# Shaping a minibinder against Cse2/CasB

The target is Cse2/CasB from Lactobacillaceae, a type I-E CRISPR-associated protein, and the sequence used here may be just one domain of it. The site is mostly helical, with an adjoining loop, and mixes nonpolar side chains with polar and charged ones.

Target sequence: DISNDPTGRPTYAETAIYAALRCYAIHQQAVEESVYAQSFSKDKTKNPEGVTFFNALAGLRTNDETRVALDRRVQALLASRNLANTFKSITQLTRILKSSNRELKVDYARLAQDLFLFETSFEMANRICLKWGQQYYWQPSKEASNSEDKN

Starting minibinder, 63 residues: MSIEEFVKNLPEVAKGIAESIIDAYEEYGDESLEDEAEVVRGVLAALAFYIKAFEEEEEEEEE

Predicted structure:
Amino acid sequence: DISNDPTGRPTYAETAIYAALRCYAIHQQAVEESVYAQSFSKDKTKNPEGVTFFNALAGLRTNDETRVALDRRVQALLASRNLANTFKSITQLTRILKSSNRELKVDYARLAQDLFLFETSFEMANRICLKWGQQYYWQPSKEASNSEDKN
Amino acid sequence: MSIEEFVKNLPEVAKGIAESIIDAYEEYGDESLEDEAEVVRGVLAALAFYIKAFEEEEEEEEE
């Protein structure tokens, strides 16, 4: 029996951190510069160095070759409230980000925070999934006045 | 390099993750979540596990 009773049950924080660090490690493999950065900037004259995980995925939607498959993966994730499936889907999406060979930096701390909150209740999971959907289908730096693509 | 120095030099991402979890706990954690000690313990456990998995060290020889 390896599931330790005093320390065996993973806490919500522990599982969220595992998932985020695993994704960071996948993304960071074989890359010399850090793939992690905060998705906000204290200096309002500068853009944040990083983006949220789902904003990063949104950037991949401009690739017509992969957009349909990416949308399907994300939509399935957003419809799920099963923690294990959500972790698996986010891990697979991280591999897609990695293979896109982008110079993007992702806010894995925000991802961990989102996953932690996702675990707390069904209502919070709904809120988190809504937030992820808003991030995936929205580009804040350009969306004040435009459509989702250029012709 | 000692373990203390390794922990002190944890990647910036691990520190950011730990801080973001503590922030979420402070905002939402008081009544429906684990208490503060459990959250801190979870953060430390996850970071230690990550360090072990990343290093692949064999520390089976405990006296």
């Amino acid at each position: 029996d390896i599931s330790n009773d005093p320390t065996g049950r993973p806490t919500y924080a522990e599982t969220a951190i595992y998932a985020a660090l695993r994704c960071y490690a996948i993304h960071q493999q074989a890359v010399e510069e850090s793939v992690y950065a905060q998705s906000f900037s204290k200096d309002k004259t500068k853009n944040p160095e990083g983006v949220t995980f789902f904003n990063a995925l949104a950037g991949l939607r401009t690739n017509d070759e992969t957009r349909v498959a990416l949308d399907r993966r994300v939509q399935a994730l957003l419809a799920s409230r099963n923690l294990a499936n959500t972790f698996k889907s986010i891990t697979q999406l991280t591999r897609i980000l990695k293979s896109s060979n982008r110079e993007l930096k992702v806010d894995y701390a925000r991802l961990a925070q989102d996953l932690f909150l996702f675990e707390t209740s069904f209502e919070m999971a709904n809120r988190i999934c809504l937030k992820w959907g808003q991030q995936y289908y929205w580009q804040p730096s350009k969306e004040a006045s435009n459509s989702e693509d250029k012709n | 390099m000692s373990i203390e120095e390794f922990v002190k030099n944890l990647p910036e991402v691990a520190k950011g993750i730990a801080e973001s979890i503590i922030d979420a706990y402070e905002e939402y954690g008081d009544e429906s979540l684990e208490d503060e000690a459990e959250v801190v313990r979870g953060v430390l456990a996850a970071l230690a596990f990550y360090i072990k998995a990343f290093e692949e060290e064999e520390e089976e020889e405990e006296e």

The binder meets the site with two helices. Each design makes one or two swaps in the working design, meaning the best binder so far. Swaps always refer to the binder, and target residues are identified as such. All structures and binding effects are model predictions, so experiments might show something different.

## The contact faces of the two helices

Q: Is the I17R/E34V design predicted to bind the target more tightly than the starting binder?

A: No, predicted binding is weaker, and the start remains the working design. Binder I17 sits among the target's I17, L21, A109 and A112, while binder E34 touches target T11 and Y12 and hydrogen-bonds to the latter's backbone. The variant cannot be placed reliably on the target. Burying a charge or losing the hydrogen bond could each be responsible.

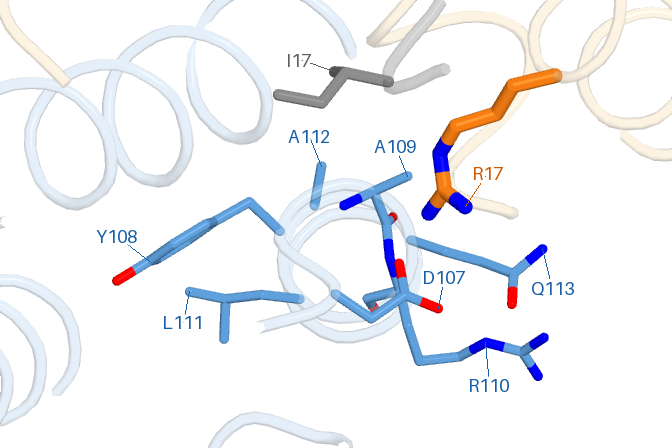
I17R overlaid on the earlier pose near target Y108, A109 and A112, with the old side chain gray, the new one orange and target residues blue. Each close-up shows one of several predicted models, with close polar atoms joined by dashes; the discussion ignores those that don't recur across predictions.

Q: What is the expected binding consequence of E38K/F49W?

A: Binding is about the same in the model, so neither swap is kept. Tryptophan at binder position 49 rests against target Y18, as phenylalanine does, with no evident benefit from the larger ring. Position 38 loses a marginal contact with target T11, and binder L33 leaves target Y12.

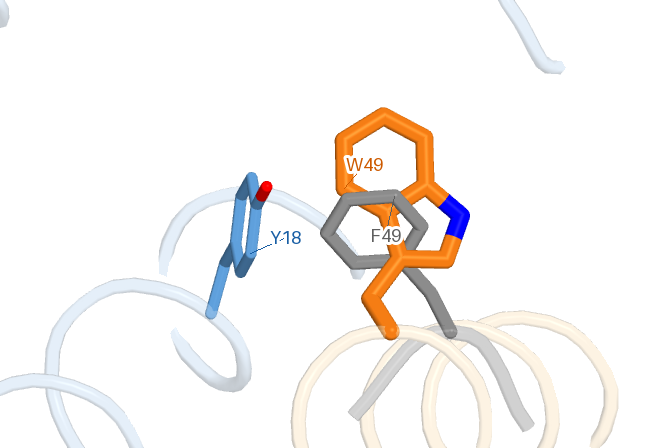
F49W beside target Y18.

Q: Is Y28L/G42I predicted to be the better binder?

A: Yes, it is predicted better and becomes the working design. The binder shifts, and position 28 trades target M124 for F116 while keeping L117. At position 42, isoleucine reaches target E14 and I17, where glycine offers almost nothing. Added nonpolar packing plausibly outweighs the contacts lost elsewhere, though neither swap can take sole credit.

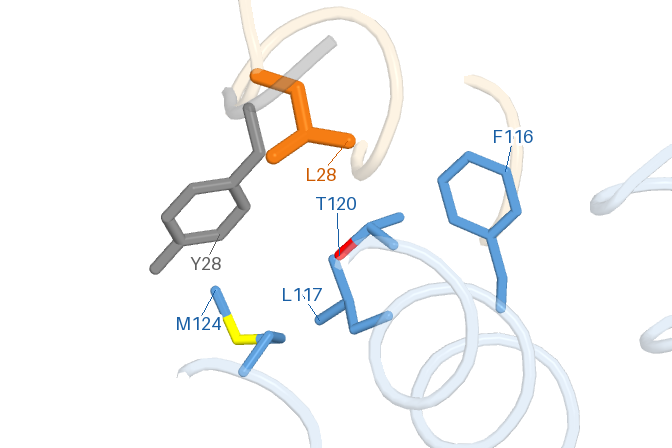
Y28L near target F116, L117, T120 and M124.

Q: Were the binder to carry Y25F/L28A, how would it fare?

A: Likely worse than the working design, which stays. Binder position 25 touches target A13 and F116 with either ring, but alanine at 28 loses leucine's hold on target F116 and L117. That points to the shortened side chain, although the missing tyrosine hydroxyl may also matter.

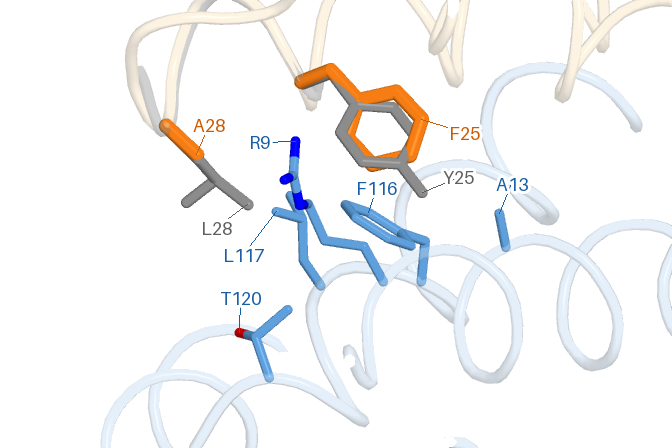
Y25F/L28A with target R9, A13, F116 and L117.

Q: Does V13Y/A46T bind more tightly than the working design in the model?

A: No, predicted binding is far weaker, and both swaps are dropped. Binder V13 lies against target Y24 and Y36, and binder A46 against target Y18. Both replacements are bulkier and more polar, so crowding is plausible, but the variant has no dependable pose in which to check it.

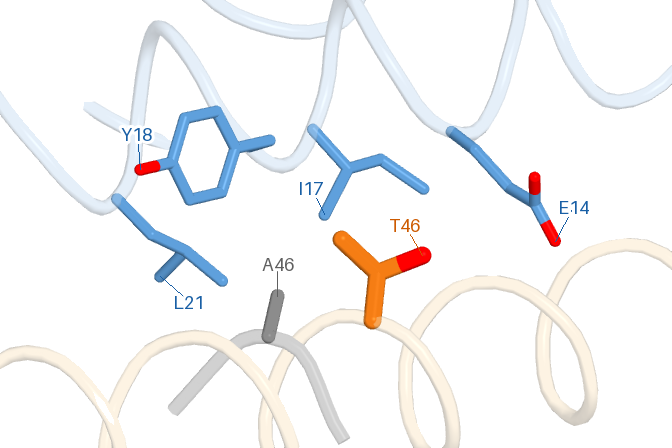
A46T among target E14, I17, Y18 and L21.

## The edges of the interface

Q: How would you sum up the predicted effect of A45P/E57Y?

A: Binding is expected to fall, so the pair is discarded. Binder A45 and E57 only graze target Y18 and Q29, respectively, and their replacements make no lasting contact. The pose shifts, costing binder S20 its hydrogen bond to the backbone of target A109. Proline lacks the backbone NH that a helix relies on, so it may distort helix 2.

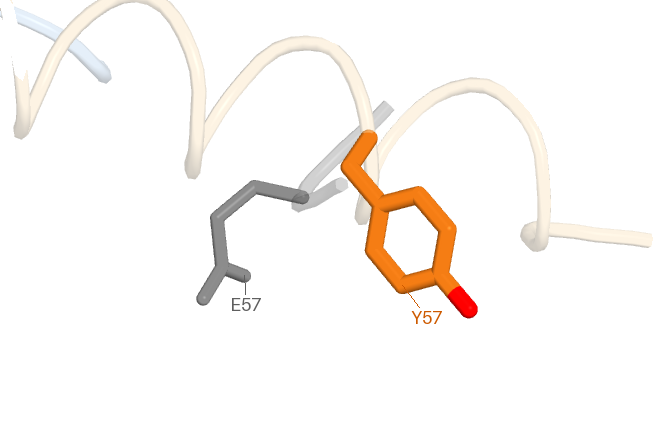
E57Y, with the old binder overlaid on the new pose and no target residue near enough to draw.

Q: Does F54Y make a better predicted binder?

A: No, it is predicted comparable, and phenylalanine stays. Binder F54 touches target A25 and Q29, whereas tyrosine settles against nothing. Since this swap comes alone, those contacts appear to contribute little.

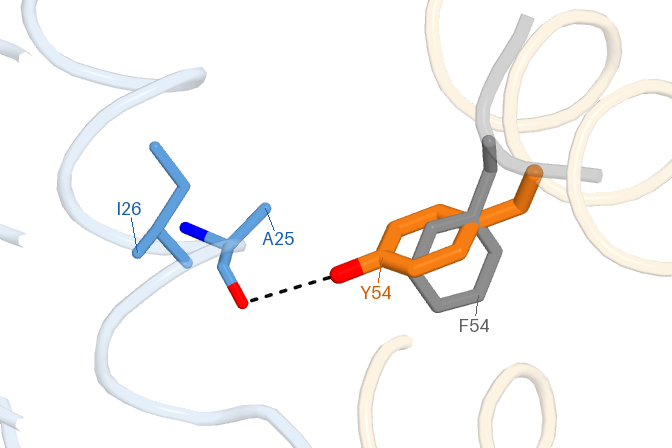
F54Y near target A25 and I26, with the old binder overlaid on the new pose.

Q: How would a binder carrying E12K fare against the target?

A: Likely on par with the working design, so the swap is not kept. Both side chains lean on target Y36. Tolerance of a charge reversal suggests that this contact depends on their carbon stems more than their charged tips.

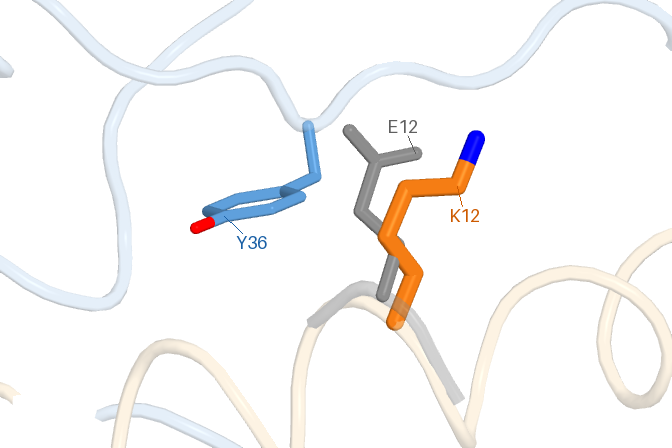
E12K beside target Y36.

Q: Is N9K/E12D expected to bind more tightly than the working design?

A: Yes, predicted binding is tighter, and both swaps carry forward. Binder N9 touches only target S34, while lysine also reaches target Q28 and E33 and hydrogen-bonds to the backbone of target E32. Aspartate at 12 keeps the contact with target Y36. Lysine's longer reach into the loop is a likely contributor, but it is not tested alone.

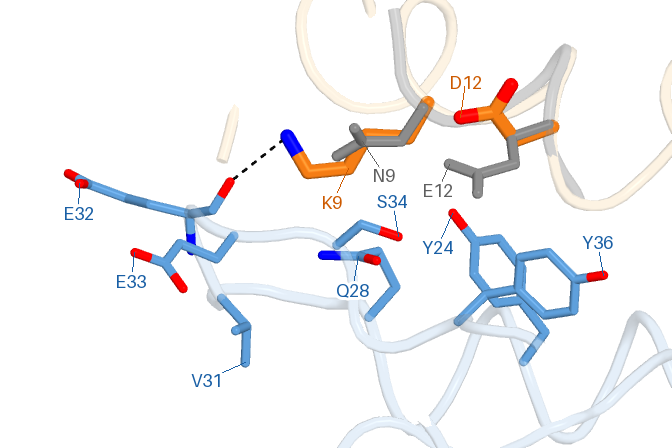
N9K/E12D with target Q28, E32, E33, S34 and Y36.

## The nonpolar core and its surroundings

Q: What does I17V/L47Q do to modelled binding?

A: Predicted binding is enhanced, and this becomes the working design. Valine at binder position 17 keeps target I17, A109 and A112 but releases target L21, as does glutamine at 47. Meanwhile binder L10 gains target Y24, and binder M1 gains target E32. The local losses do not explain the improvement, though a smaller residue at 17 may let helix 1 settle more comfortably.

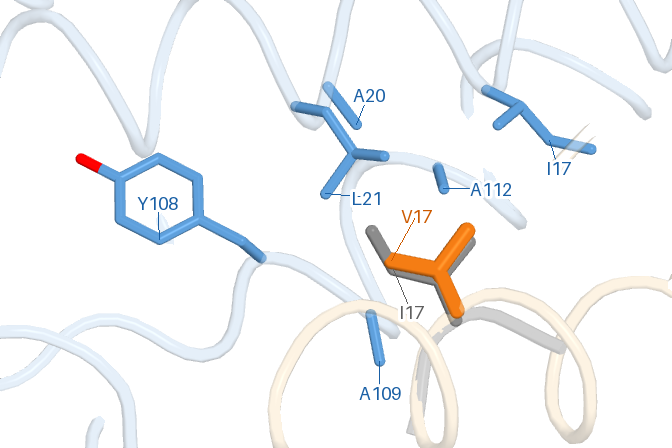
I17V among target I17, L21, A109 and A112.

Q: Is V13A/V17I predicted to improve on the working design?

A: No, it is predicted far worse, and both valines stay. Alanine at binder position 13 keeps target Y24 and Y36 but loses target L21. Isoleucine at 17 adds target A20, L21 and Y108, so touching more residues is no guarantee of improvement. The pair may leave a gap at 13 while crowding the next helical turn.

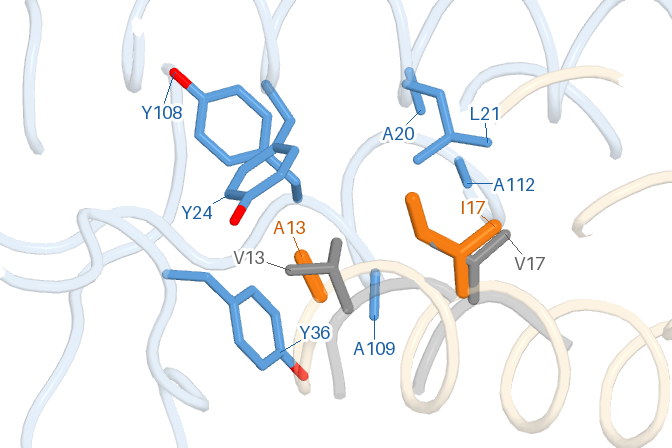
V13A/V17I with target A20, L21, Y24, Y36 and Y108.

Q: Were the binder to carry E31S/Y50F, how would it compare?

A: Likely better, and both swaps are kept. Phenylalanine at binder position 50 preserves packing against target Y18, L21 and R22 but gives up a hydrogen bond to the target's Y18 backbone. That bond may not repay the cost of taking a hydroxyl out of water. Binder position 31 makes no stable contact in either form, although it could act indirectly.

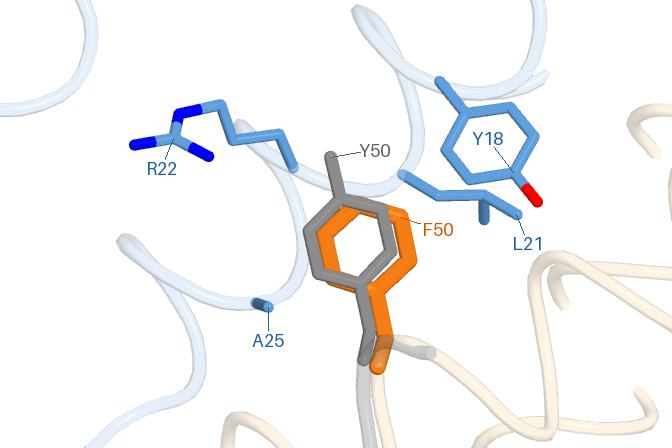
Y50F against target Y18, L21, R22 and A25.

Q: Does the model have V13M/A45M binding more tightly?

A: No, computed binding is weaker, and the working design stands. Methionine at 13 extends to target Y108, while methionine at 45 merely brushes target Y18. Binder S20 and A46 lose their hydrogen bonds to target A109 and Y18, respectively. Extra bulk may be easing the helices out of position.

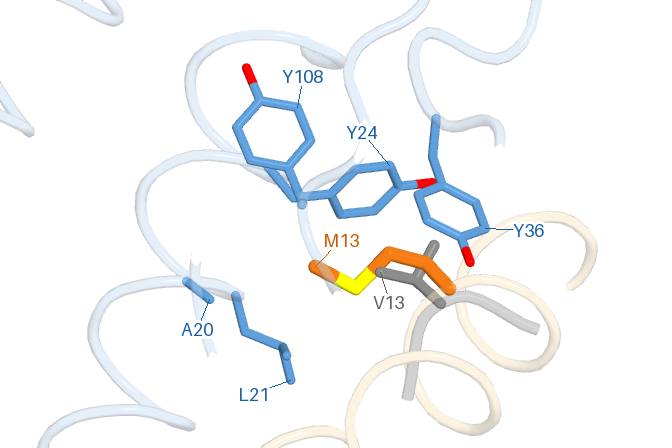
V13M among target L21, Y24, Y36 and Y108.

Q: What binding consequence is predicted for M1T/A46K?

A: Predicted binding is greatly reduced, so neither swap survives. Threonine loses methionine's contacts with target Q28, V31 and E32. Lysine at 46 forms a salt bridge with target E14, but alanine's packing and backbone hydrogen bond with target Y18 disappear. The new charge pair apparently cannot offset the combined losses.

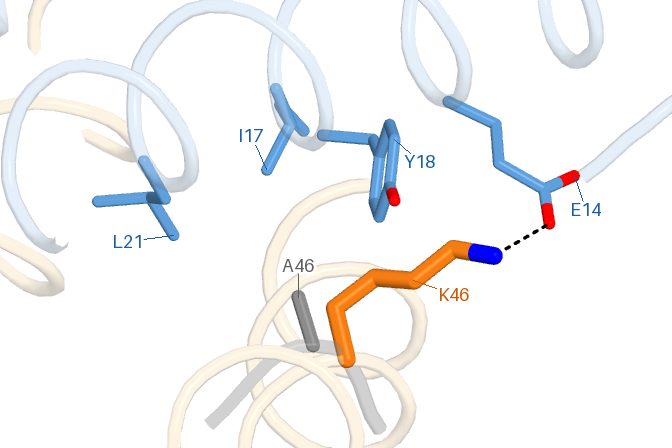
A46K with target E14, I17, Y18 and L21.

Q: Is P11V predicted to give the better binder?

A: Yes, it is predicted better and joins the working design. Neither residue has a stable contact with the target, so the effect is probably indirect. Replacing proline restores a backbone NH and may regularize helix 1. Nearby, binder K9 recovers its hydrogen bond to the backbone of target E32, which has lapsed along the way, although binder M1 and F6 lose some packing.

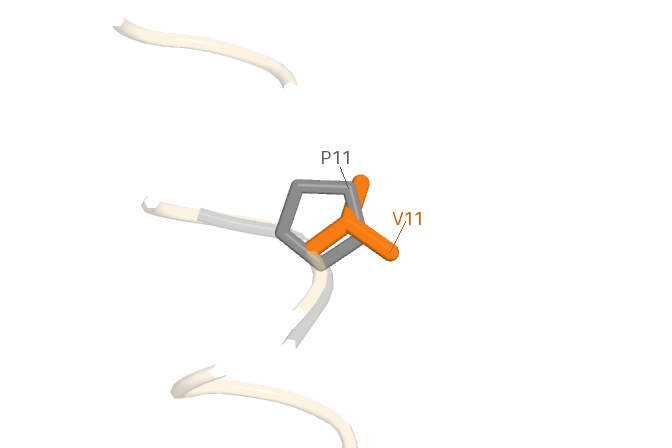
P11V, with no target residue close enough to show.

Q: How would the binder fare with Y25N/D30V?

A: Likely worse than the working design, so both swaps are set aside. Binder Y25 lies against target R9 and F116, and binder D30 forms a salt bridge with that same arginine. Both replacements touch only target F116, and the pose shifts. Releasing the arginine may loosen this end of the interface.

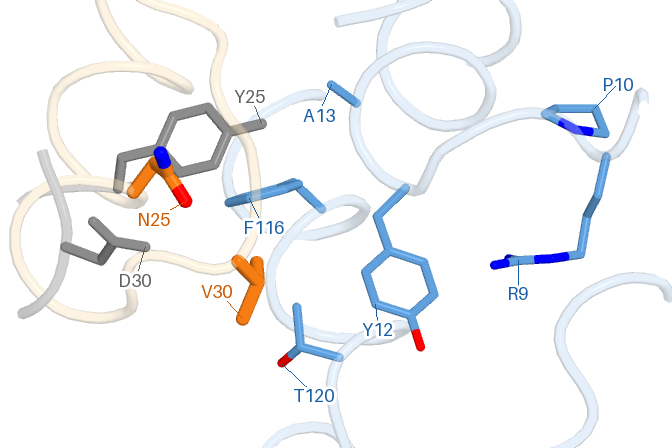
Y25N/D30V near target R9, A13 and F116.

Q: Is tighter binding predicted for L10F/V17F?

A: No, predicted binding is far weaker, and the pair is dropped. Binder position 10 moves from target Y24 to L21, while the ring at 17 adds target A20, L21 and Y108. Binder V13 loses target L21, and binder A46 loses its hydrogen bond to target Y18. The rings may displace neighbors that already fit.

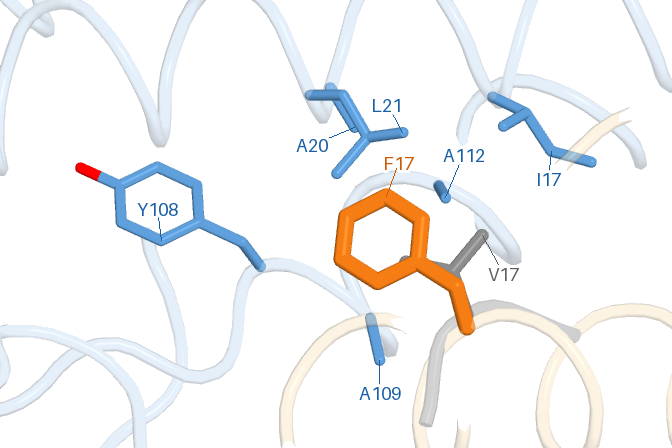
V17F among target I17, A20, L21, Y108, A109 and A112.

## The polar rim

Q: What is the modelled effect of E27N/E38D on binding?

A: Predicted binding is essentially unaltered, and the working design stays. Binder position 27 loses faint contacts with target L117 and M124, while position 38 still just skims target P10. Binder D23 gains a hydrogen bond to target Q113 without evident benefit, perhaps because water competes for such groups.

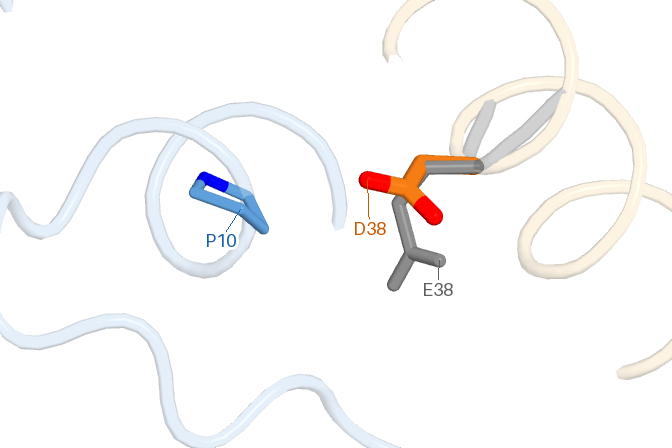
E38D beside target P10.

Q: Is A53E predicted to be the better binder here?

A: No, it is predicted comparable, and alanine stays. Glutamate brushes target R22, where alanine has no lasting contact, but forms no salt bridge. Binder A46 also loses its hydrogen bond to target Y18. Simply placing opposite charges near each other seems insufficient here.

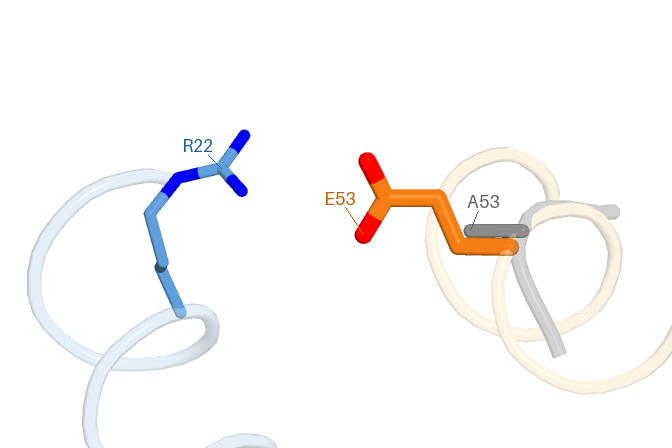
A53E beside target R22.

## The whole interface

The best design carries N9K/P11V/E12D/I17V/Y28L/E31S/G42I/L47Q/Y50F. It is predicted to bind far better than the start, and its interface is modelled with confidence.

Final sequence: MSIEEFVKKLVDVAKGVAESIIDAYEELGDSSLEDEAEVVRIVLAAQAFFIKAFEEEEEEEEE

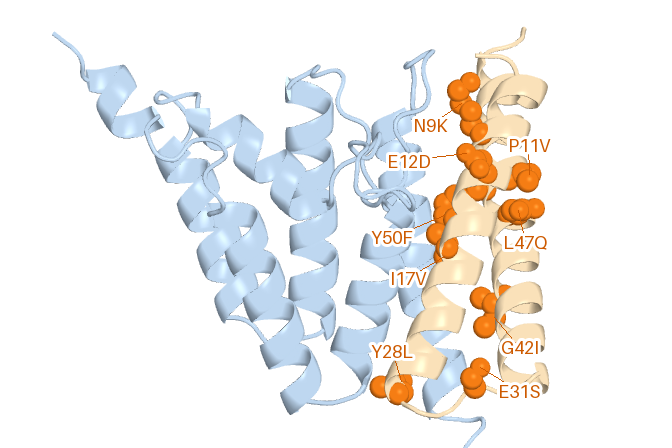
The final complex, with the target pale blue, the binder pale orange and side chains that differ from the start as orange spheres.

Most swaps come in pairs, so preferences at single positions are inferences. Along helix 1, the predictions favor nonpolar side chains of closely matched size. Valine at binder position 13 fits against target L21, Y24 and Y36, and valine at 17 against target I17, A109 and A112. Binder I21, A24 and L28 extend this strip over target F116 and L117. On helix 2, they favor isoleucine at 42 against target I17, a small alanine at 46 against target Y18, and aromatic rings at 49 and 50, with phenylalanine at the latter.

Around that core, the favored designs keep specific polar links: binder K9 to the backbone of target E32, binder S20 to the backbone of target A109, and binder D30 to target R9, with binder Y25 alongside. The predictions argue against proline within the helices, large or charged residues at binder positions 17 and 46, shrinking or enlarging valine at 13, and trimming leucine at 28 to alanine.